# Design review: a minibinder against an SCP2 domain protein

The target was an SCP2 sterol-binding domain-containing protein from an Anaerolineales bacterium.

Target sequence: MAFFRTTKQLYVVVEQLFFRIMEEDARAGEAMASSRMLVHMQTTEPEGLIVINGRVQPVRFLFGVNESSPDLQVTLSGDALHQILLGELGLRQAMSLKQLQVKGPIFKMMLLLPLFQHTQRIYPTILREQGLR

Starting binder, 92 residues: MEKSLAEQLKKAFKDRFINHDDDAIEAVLIALYMYEKHEDEDSKEVAKAVVSTIKSYSKNPADIFEKAYSKIPDDDEDAKKVLEKMLKELKQ

The two are predicted to dock like this:
């Protein structure tokens, strides 16, 4: 059974992650906007599209809306996202196993890695707040 | 890029690598993936910059690299050779 039972549940969790990181770390928001990247996170099981628009200030987050061609497209299942955010599945391992697929200039992913690692630290708190553990 | 990739990575990772060994270990593993699987010069430059930044800012770089090495599967000899090569290239 997939961890995120619905696309709406996935979007709520991810939105809360983004809002929490933006509240707790002004540098994360500034780093994302300075990247000038537009990132598509395409999920399966449940199917979803999360857009991180770093081409604008302040950065925008869109859920289920495909407005622009991305600089970087990341594709993964809901379960892979969950395991990656928990730190149970490493990013290198996920890419090697094709559980995380990256399309675009992959080296730009490293510029976002500190933000991602901060997100991993708050993910368990967001799960508890959402009743998902 | 208008700034060198090494300088951008140094700025982005400085506080992380000082205080978060687990973050540094993961960054090495991703750098190995990029160096190993993506032969373009930007990917190689970024991977080398990650290792260089860890050497500059981590409290115990040798421990970081040893732990990253231990997380490479025993049957992934190519990844182990890449890490050894990257470390040799940065001893200069």

The site was largely helical, with the target's nonpolar Leu91, Met95, Ile106, Phe107, Met109, Met110, Leu111, Leu113 and Pro114 alongside polar Asp25, Arg27, Arg92 and Gln117. The binder initially faced it mainly with helices 1 and 2. All structures and binding outcomes here were predicted computationally, and none was measured.

## 1. Asp21→Glu

Against the starting design, Asp21→Glu was predicted to make a better binder and was kept. Neither side chain at this loop position touched the target consistently, so direct contact did not explain the gain. The pose shifted, bringing binder His20 and Asp23 to target Arg27 and loosening nonpolar contacts along helix 1.

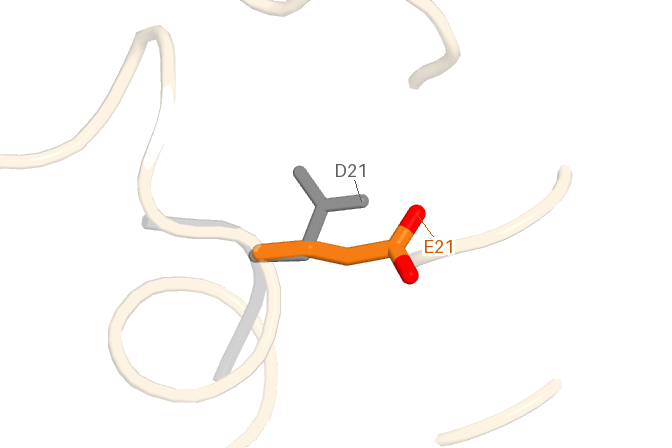
Asp21→Glu, with the old binder laid onto the new pose, the old side chain gray and the new orange; target residues, blue in close-ups, are too distant to appear. In every panel, a dashed line is a polar contact in that particular model; the text follows the consensus of the predictions, so the two can differ.

## 2. Leu29→Tyr and Glu36→Leu

The Leu29→Tyr, Glu36→Leu mutant looked like a large step backward in the predictions. In helix 2, Leu29 had grazed target Arg92 and Glu36 had formed a salt bridge with it. The mutant could not be placed reliably. Losing the charge pair may have hurt, but the mutations were not separated.

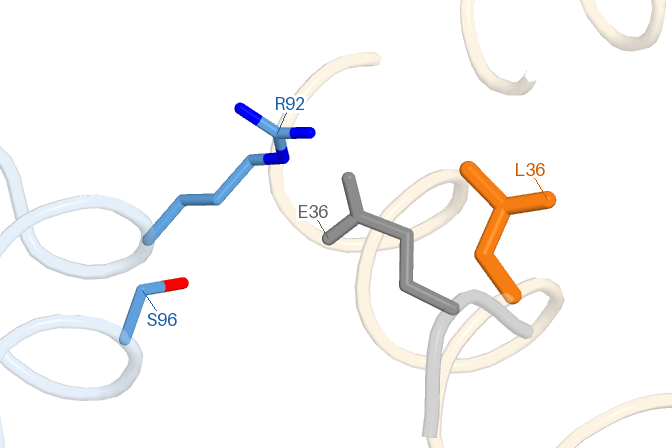
Glu36→Leu beside target Arg92 and Ser96.

## 3. Met34→Leu

Following Met34→Leu, the target was predicted to be bound less well than by the best design so far. Both helix 2 side chains lay against target Ile106 and Phe107, but the binder's contacts with target Arg27 disappeared. Branched leucine may have seated the helix differently from flexible methionine.

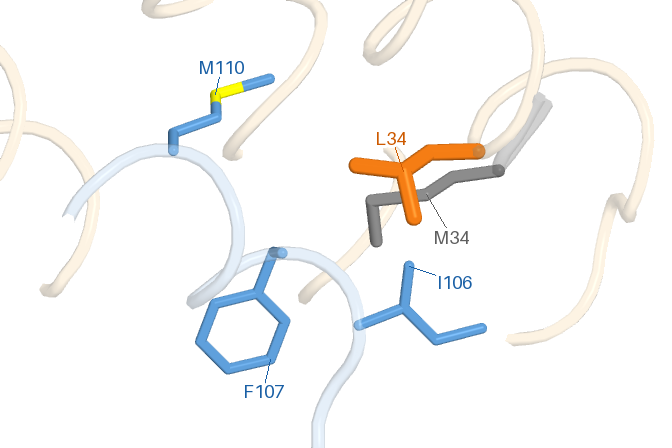
Met34→Leu with target Ile106, Phe107 and Met110.

## 4. Tyr33→Val and Asp76→Trp

Against the best design so far, Tyr33→Val with Asp76→Trp was predicted to give a much poorer binder. Tyr33 in helix 2 had covered target Arg92, Met95 and Ile106, while Asp76, in a loop, had paired with that arginine. No dependable binding arrangement emerged. Losing the ring, the charge or both could have been responsible.

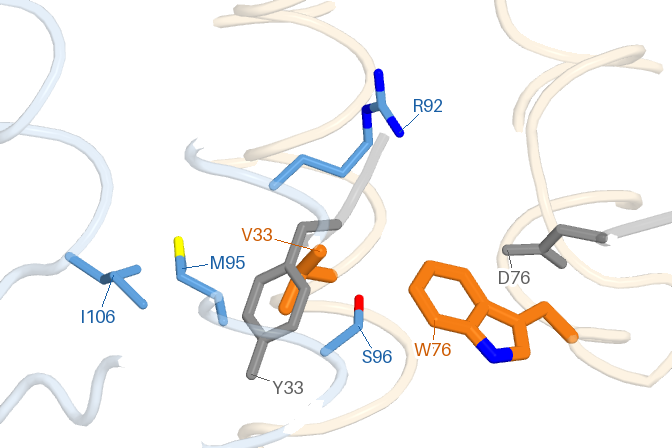
Tyr33→Val and Asp76→Trp with target Arg92, Met95, Ser96 and Ile106.

## 5. Ile30→Tyr and Tyr33→Phe

The Ile30→Tyr, Tyr33→Phe mutant looked like a major setback when modelled. Ile30 in helix 2 had rested against target Met109 and Met110, one turn from binder Tyr33. The mutant's placement was uncertain, and this candidate could not distinguish added bulk at position 30 from the missing hydroxyl at 33.

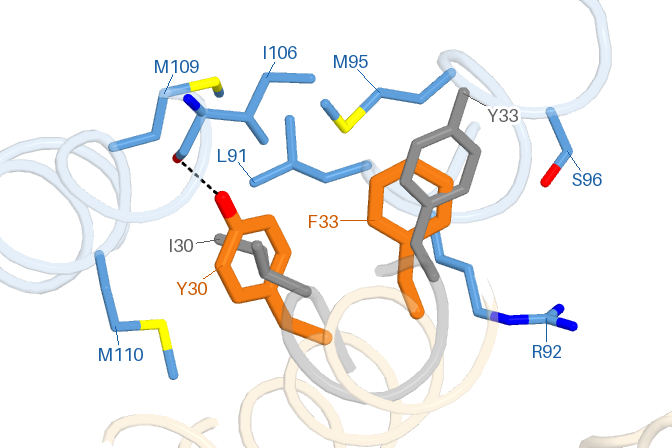
Ile30→Tyr and Tyr33→Phe near target Arg92, Met95, Ile106, Met109 and Met110.

## 6. Ile30→Trp

Following Ile30→Trp, predicted binding was far worse than for the best design so far. Where isoleucine had fitted against target Met109 and Met110, tryptophan alone left no trustworthy complex. The space was probably too tight for a large, rigid ring, even a hydrophobic one.

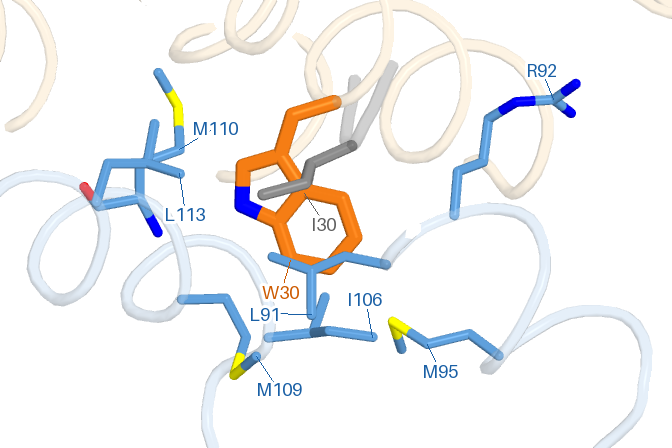
Ile30→Trp among target Leu91, Met95, Met109, Met110 and Leu113.

## 7. Asp22→Ser and Ile30→Tyr

Against the best design so far, Asp22→Ser with Ile30→Tyr was predicted to leave a much weaker binder. Asp22 in helix 2 had only brushed target Gln117, whereas Ile30 had engaged target Met109 and Met110. Placement was again unreliable. Crowding at position 30 seemed the likelier cause, given the tryptophan result.

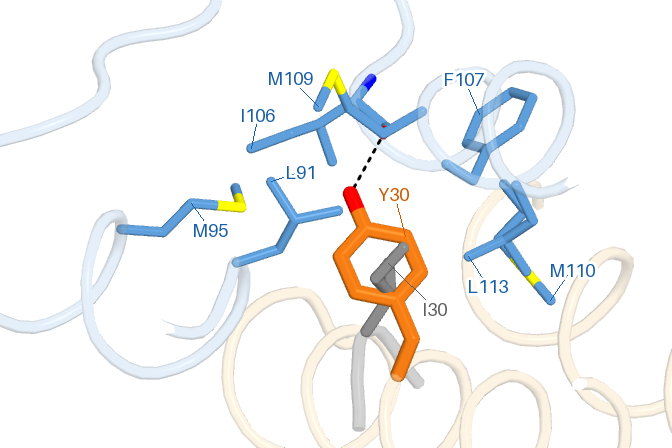
Ile30→Tyr among target Leu91, Ile106, Met109, Met110 and Leu113.

## 8. Ala12→Val and Asp23→Gln

The Ala12→Val, Asp23→Gln mutant looked like an improvement in the predictions, and both mutations were carried forward. In helix 1, Val12 just reached target Leu111, where alanine had lacked a steady partner. In helix 2, Gln23 gave up aspartate's salt bridge to target Arg27 but still met target Leu113, adding contact with Pro114 and a hydrogen bond to Gln117. The longer, neutral amide plausibly suited this partly polar edge, though neither mutation was tested alone.

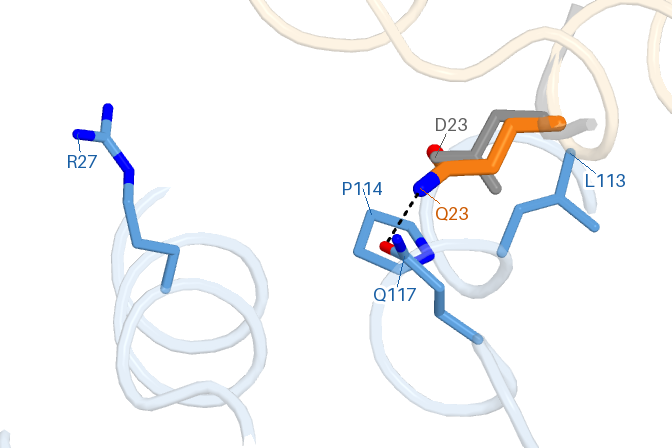
Asp23→Gln with target Arg27, Leu113, Pro114 and Gln117.

## 9. Leu29→Ala and Asp76→Glu

Following Leu29→Ala and Asp76→Glu, the target was expected to be bound far less well than by the best design so far. Both original residues had met target Arg92, leucine lightly and aspartate through a salt bridge. The mutant found no convincing position. Since the charge was preserved, the acid's reach or leucine's bulk may have mattered.

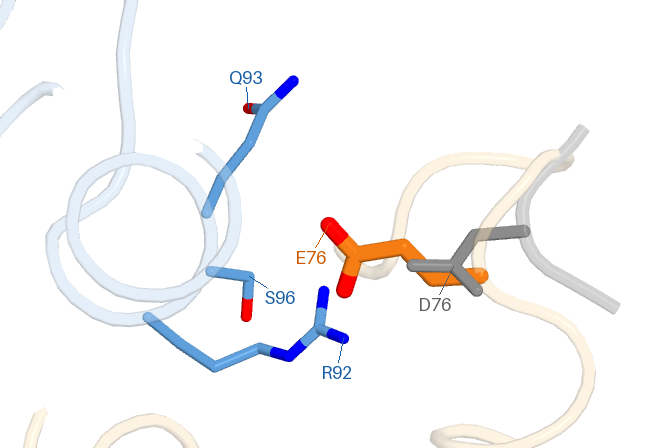
Asp76→Glu, laid onto the earlier design's pose, with target Arg92, Gln93 and Ser96.

## 10. Tyr33→Leu

Against the best design so far, Tyr33→Leu was predicted to make a poorer binder. Tyrosine had spanned target Arg92, Met95, Ser96 and Ile106; leucine retained only Met95, although binder Leu29 settled against the arginine. A broad ring apparently covered this surface better than a smaller aliphatic group.

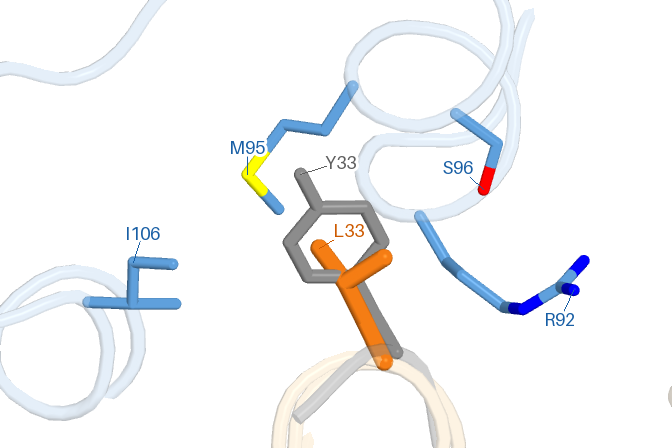
Tyr33→Leu with target Arg92, Met95, Ser96 and Ile106.

## 11. Leu5→Phe and Ala31→Ile

The Leu5→Phe, Ala31→Ile mutant looked like a step forward when modelled and became the best design so far. Leu5 in helix 1 had lacked a stable contact, whereas Phe5 lay against target Phe107, Lys108 and Leu111. In helix 2, Ile31 made fuller contact with target Met110 than alanine had. Either larger side chain could have helped by burying more nonpolar surface. Binder Arg16 also gained a salt bridge to target Asp25.

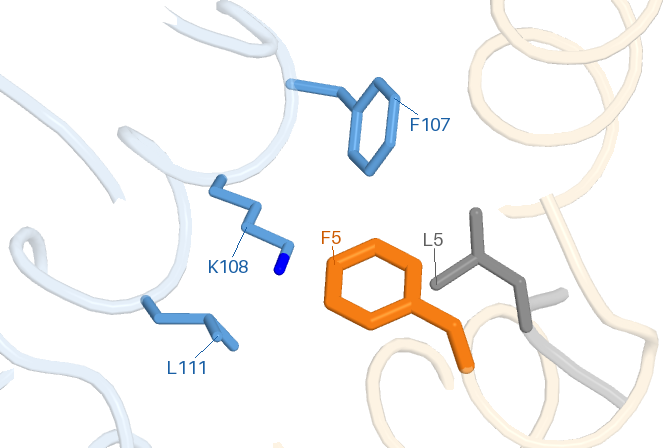
Leu5→Phe, with the old binder laid onto the new pose, beside target Phe107, Lys108 and Leu111.

## 12. Ser4→Asn and Lys71→Arg

Following Ser4→Asn and Lys71→Arg, predicted binding roughly matched the best design so far, and the pair was not adopted. Neither position 4, in a loop, nor position 71, in helix 4, engaged the target steadily before or after.

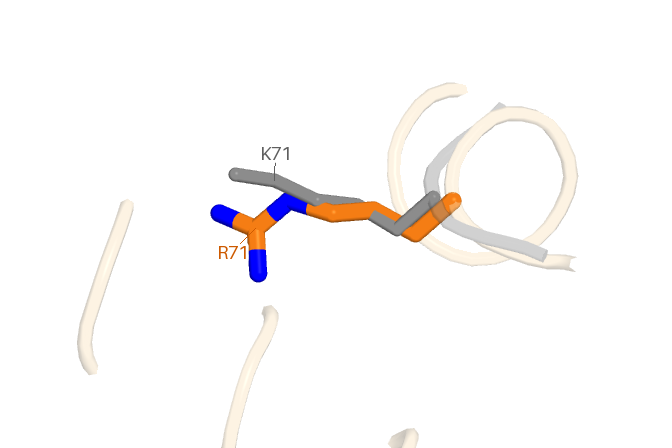
Lys71→Arg, with no target residue near enough to draw.

## 13. Leu29→Asp and Lys71→Arg

Against the best design so far, Leu29→Asp with Lys71→Arg was predicted to give a far poorer binder. Asp29 leaned on target Arg92, which leucine had only skimmed, and position 71 stayed uninvolved, so the contacts did not explain the loss. Candidate 12 made Lys71→Arg the less likely cause. Aspartate, a poor helix former, may have unsettled helix 2.

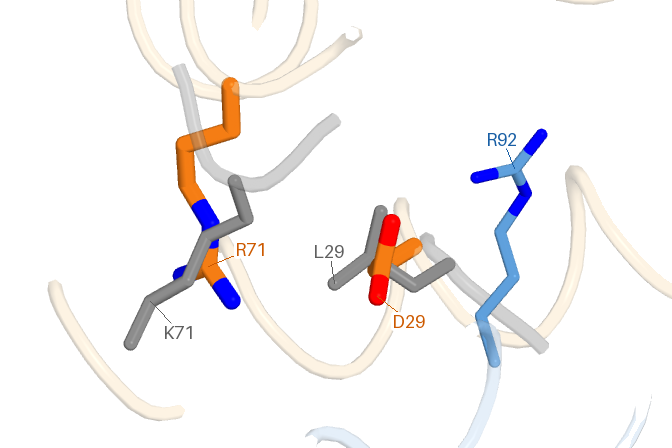
Leu29→Asp and Lys71→Arg with target Arg92.

## 14. Ala27→Tyr and Val50→Leu

The Ala27→Tyr, Val50→Leu mutant looked like a severe setback in the predictions. Ala27 in helix 2 had lightly touched target Met110 and Leu113, and Val50 in helix 3 had rested on that methionine. No reliable complex emerged, perhaps because one or both larger side chains overfilled the space.

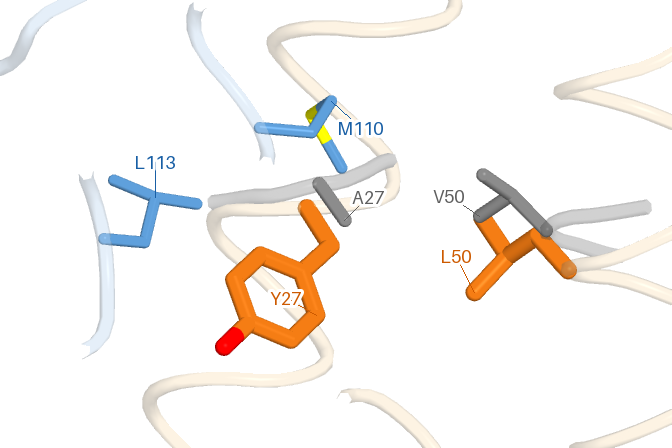
Ala27→Tyr and Val50→Leu with target Met110 and Leu113.

## 15. Arg16→Ile and Ile30→Leu

Following Arg16→Ile and Ile30→Leu, computed binding fell far below that of the best design so far. Arg16 in helix 1 had formed a salt bridge to target Asp25 and hydrogen bonds to target Gln117 and the Arg27 backbone; isoleucine kept only its contact with target Pro114. Position 30 traded target Leu113 for Leu91 while retaining Met110, and binder His20 and Gln23 lost hydrogen bonds. The thinner polar network may have contributed, but neither mutation was isolated.

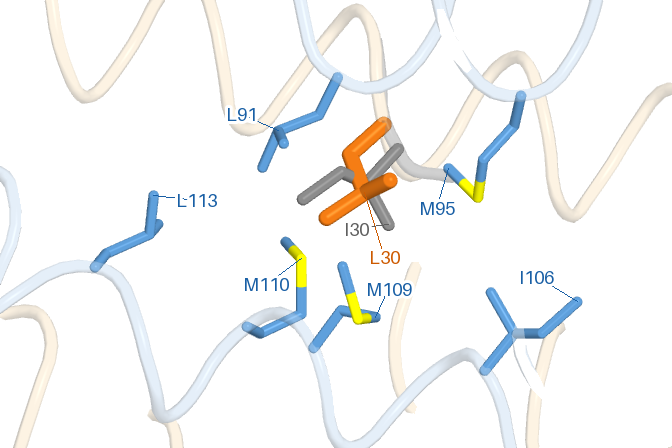
Ile30→Leu with target Leu91, Met109, Met110 and Leu113.

## 16. Arg16→Leu and Lys91→Leu

Against the best design so far, Arg16→Leu with Lys91→Leu was predicted to leave binding about unchanged, and neither was kept. Leu16 lost arginine's polar bonds but lay against target Leu113, Pro114 and Gln117, which may have compensated. Binder position 91, in helix 5, had no lasting target contact either way.

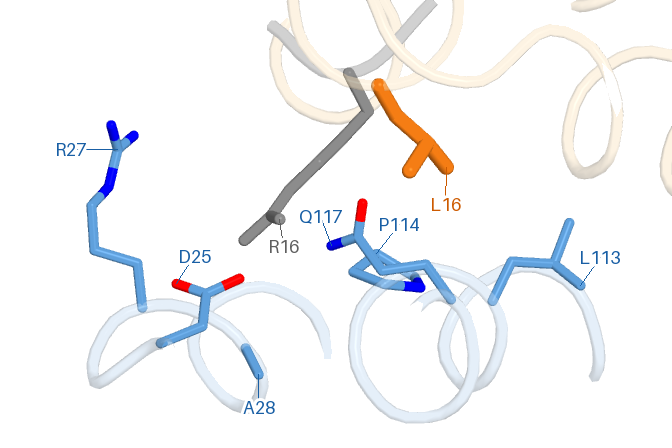
Arg16→Leu with target Asp25, Arg27, Leu113, Pro114 and Gln117.

## 17. Arg16→Leu

The Arg16→Leu single mutant looked like a wash in the predictions and was not adopted. Leucine met target Pro114 and Gln117 without arginine's salt bridge or hydrogen bonds. Losing those bonds therefore seemed insufficient to explain candidate 15, where isoleucine's branching near the backbone, or its pairing with Leu30, may have mattered.

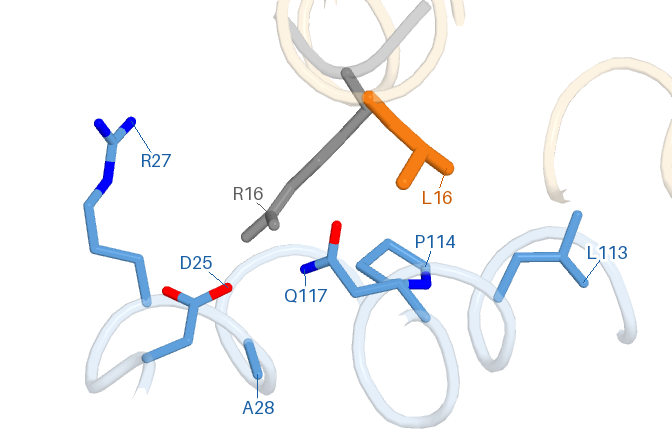
Arg16→Leu near target Asp25, Ala28, Pro114 and Gln117.

## 18. Ser4→Asn and Ile30→Leu

Following Ser4→Asn and Ile30→Leu, the target was predicted to be bound better than by the best design so far, and both were kept. Position 4 remained without a steady partner. Leu30 preserved isoleucine's contacts with target Met110 and Leu113 and added Leu91 and Met109. That fuller fit made it the likelier contributor, although it was never tested alone.

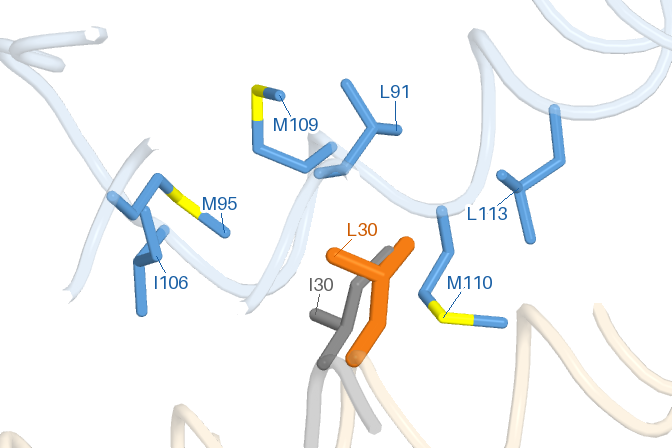
Ile30→Leu among target Leu91, Met95, Ile106, Met109, Met110 and Leu113.

## The final design and what the target favors

Candidate 18 was the best overall, with a confidently modelled interface and far better predicted binding than the start. It carried Ser4→Asn, Leu5→Phe, Ala12→Val, Asp21→Glu, Asp23→Gln, Ile30→Leu and Ala31→Ile.

Final sequence: MEKNFAEQLKKVFKDRFINHEDQAIEAVLLILYMYEKHEDEDSKEVAKAVVSTIKSYSKNPADIFEKAYSKIPDDDEDAKKVLEKMLKELKQ

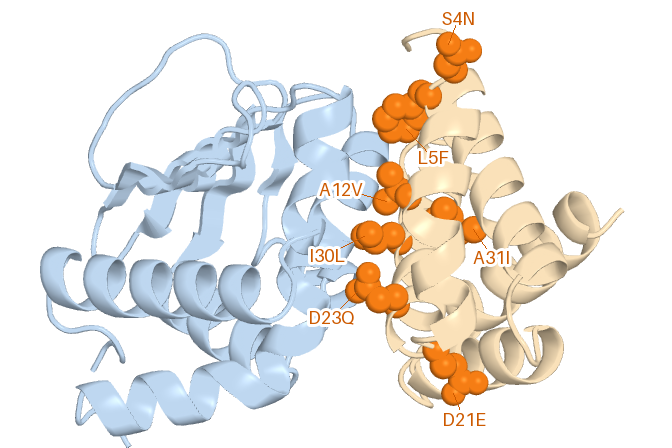
The final complex, with the target pale blue, the binder pale orange and side chains that differ from the start as orange spheres.

The predictions favored close nonpolar coverage of the target from Ile106 to Pro114. On the binder, that meant leucine at 30, tyrosine over leucine at 33 and methionine over leucine at 34, with the unvaried Phe13 alongside. Larger hydrophobic residues at 5 and 31 were favored as a pair, as were Val12 and Gln23. Glu21 was favored without a steady contact of its own.

At the polar edges, the best model kept binder Glu36 and Asp76 paired with target Arg92, and binder Arg16 and His20 hydrogen-bonded to target Gln117, though leucine served about equally at 16.

The predictions argued most clearly against aromatic residues at binder position 30. On the evidence of paired mutations only, they also discouraged replacing Leu29, altering the acids at 36 and 76, putting isoleucine at 16, and enlarging 27 and 50 together.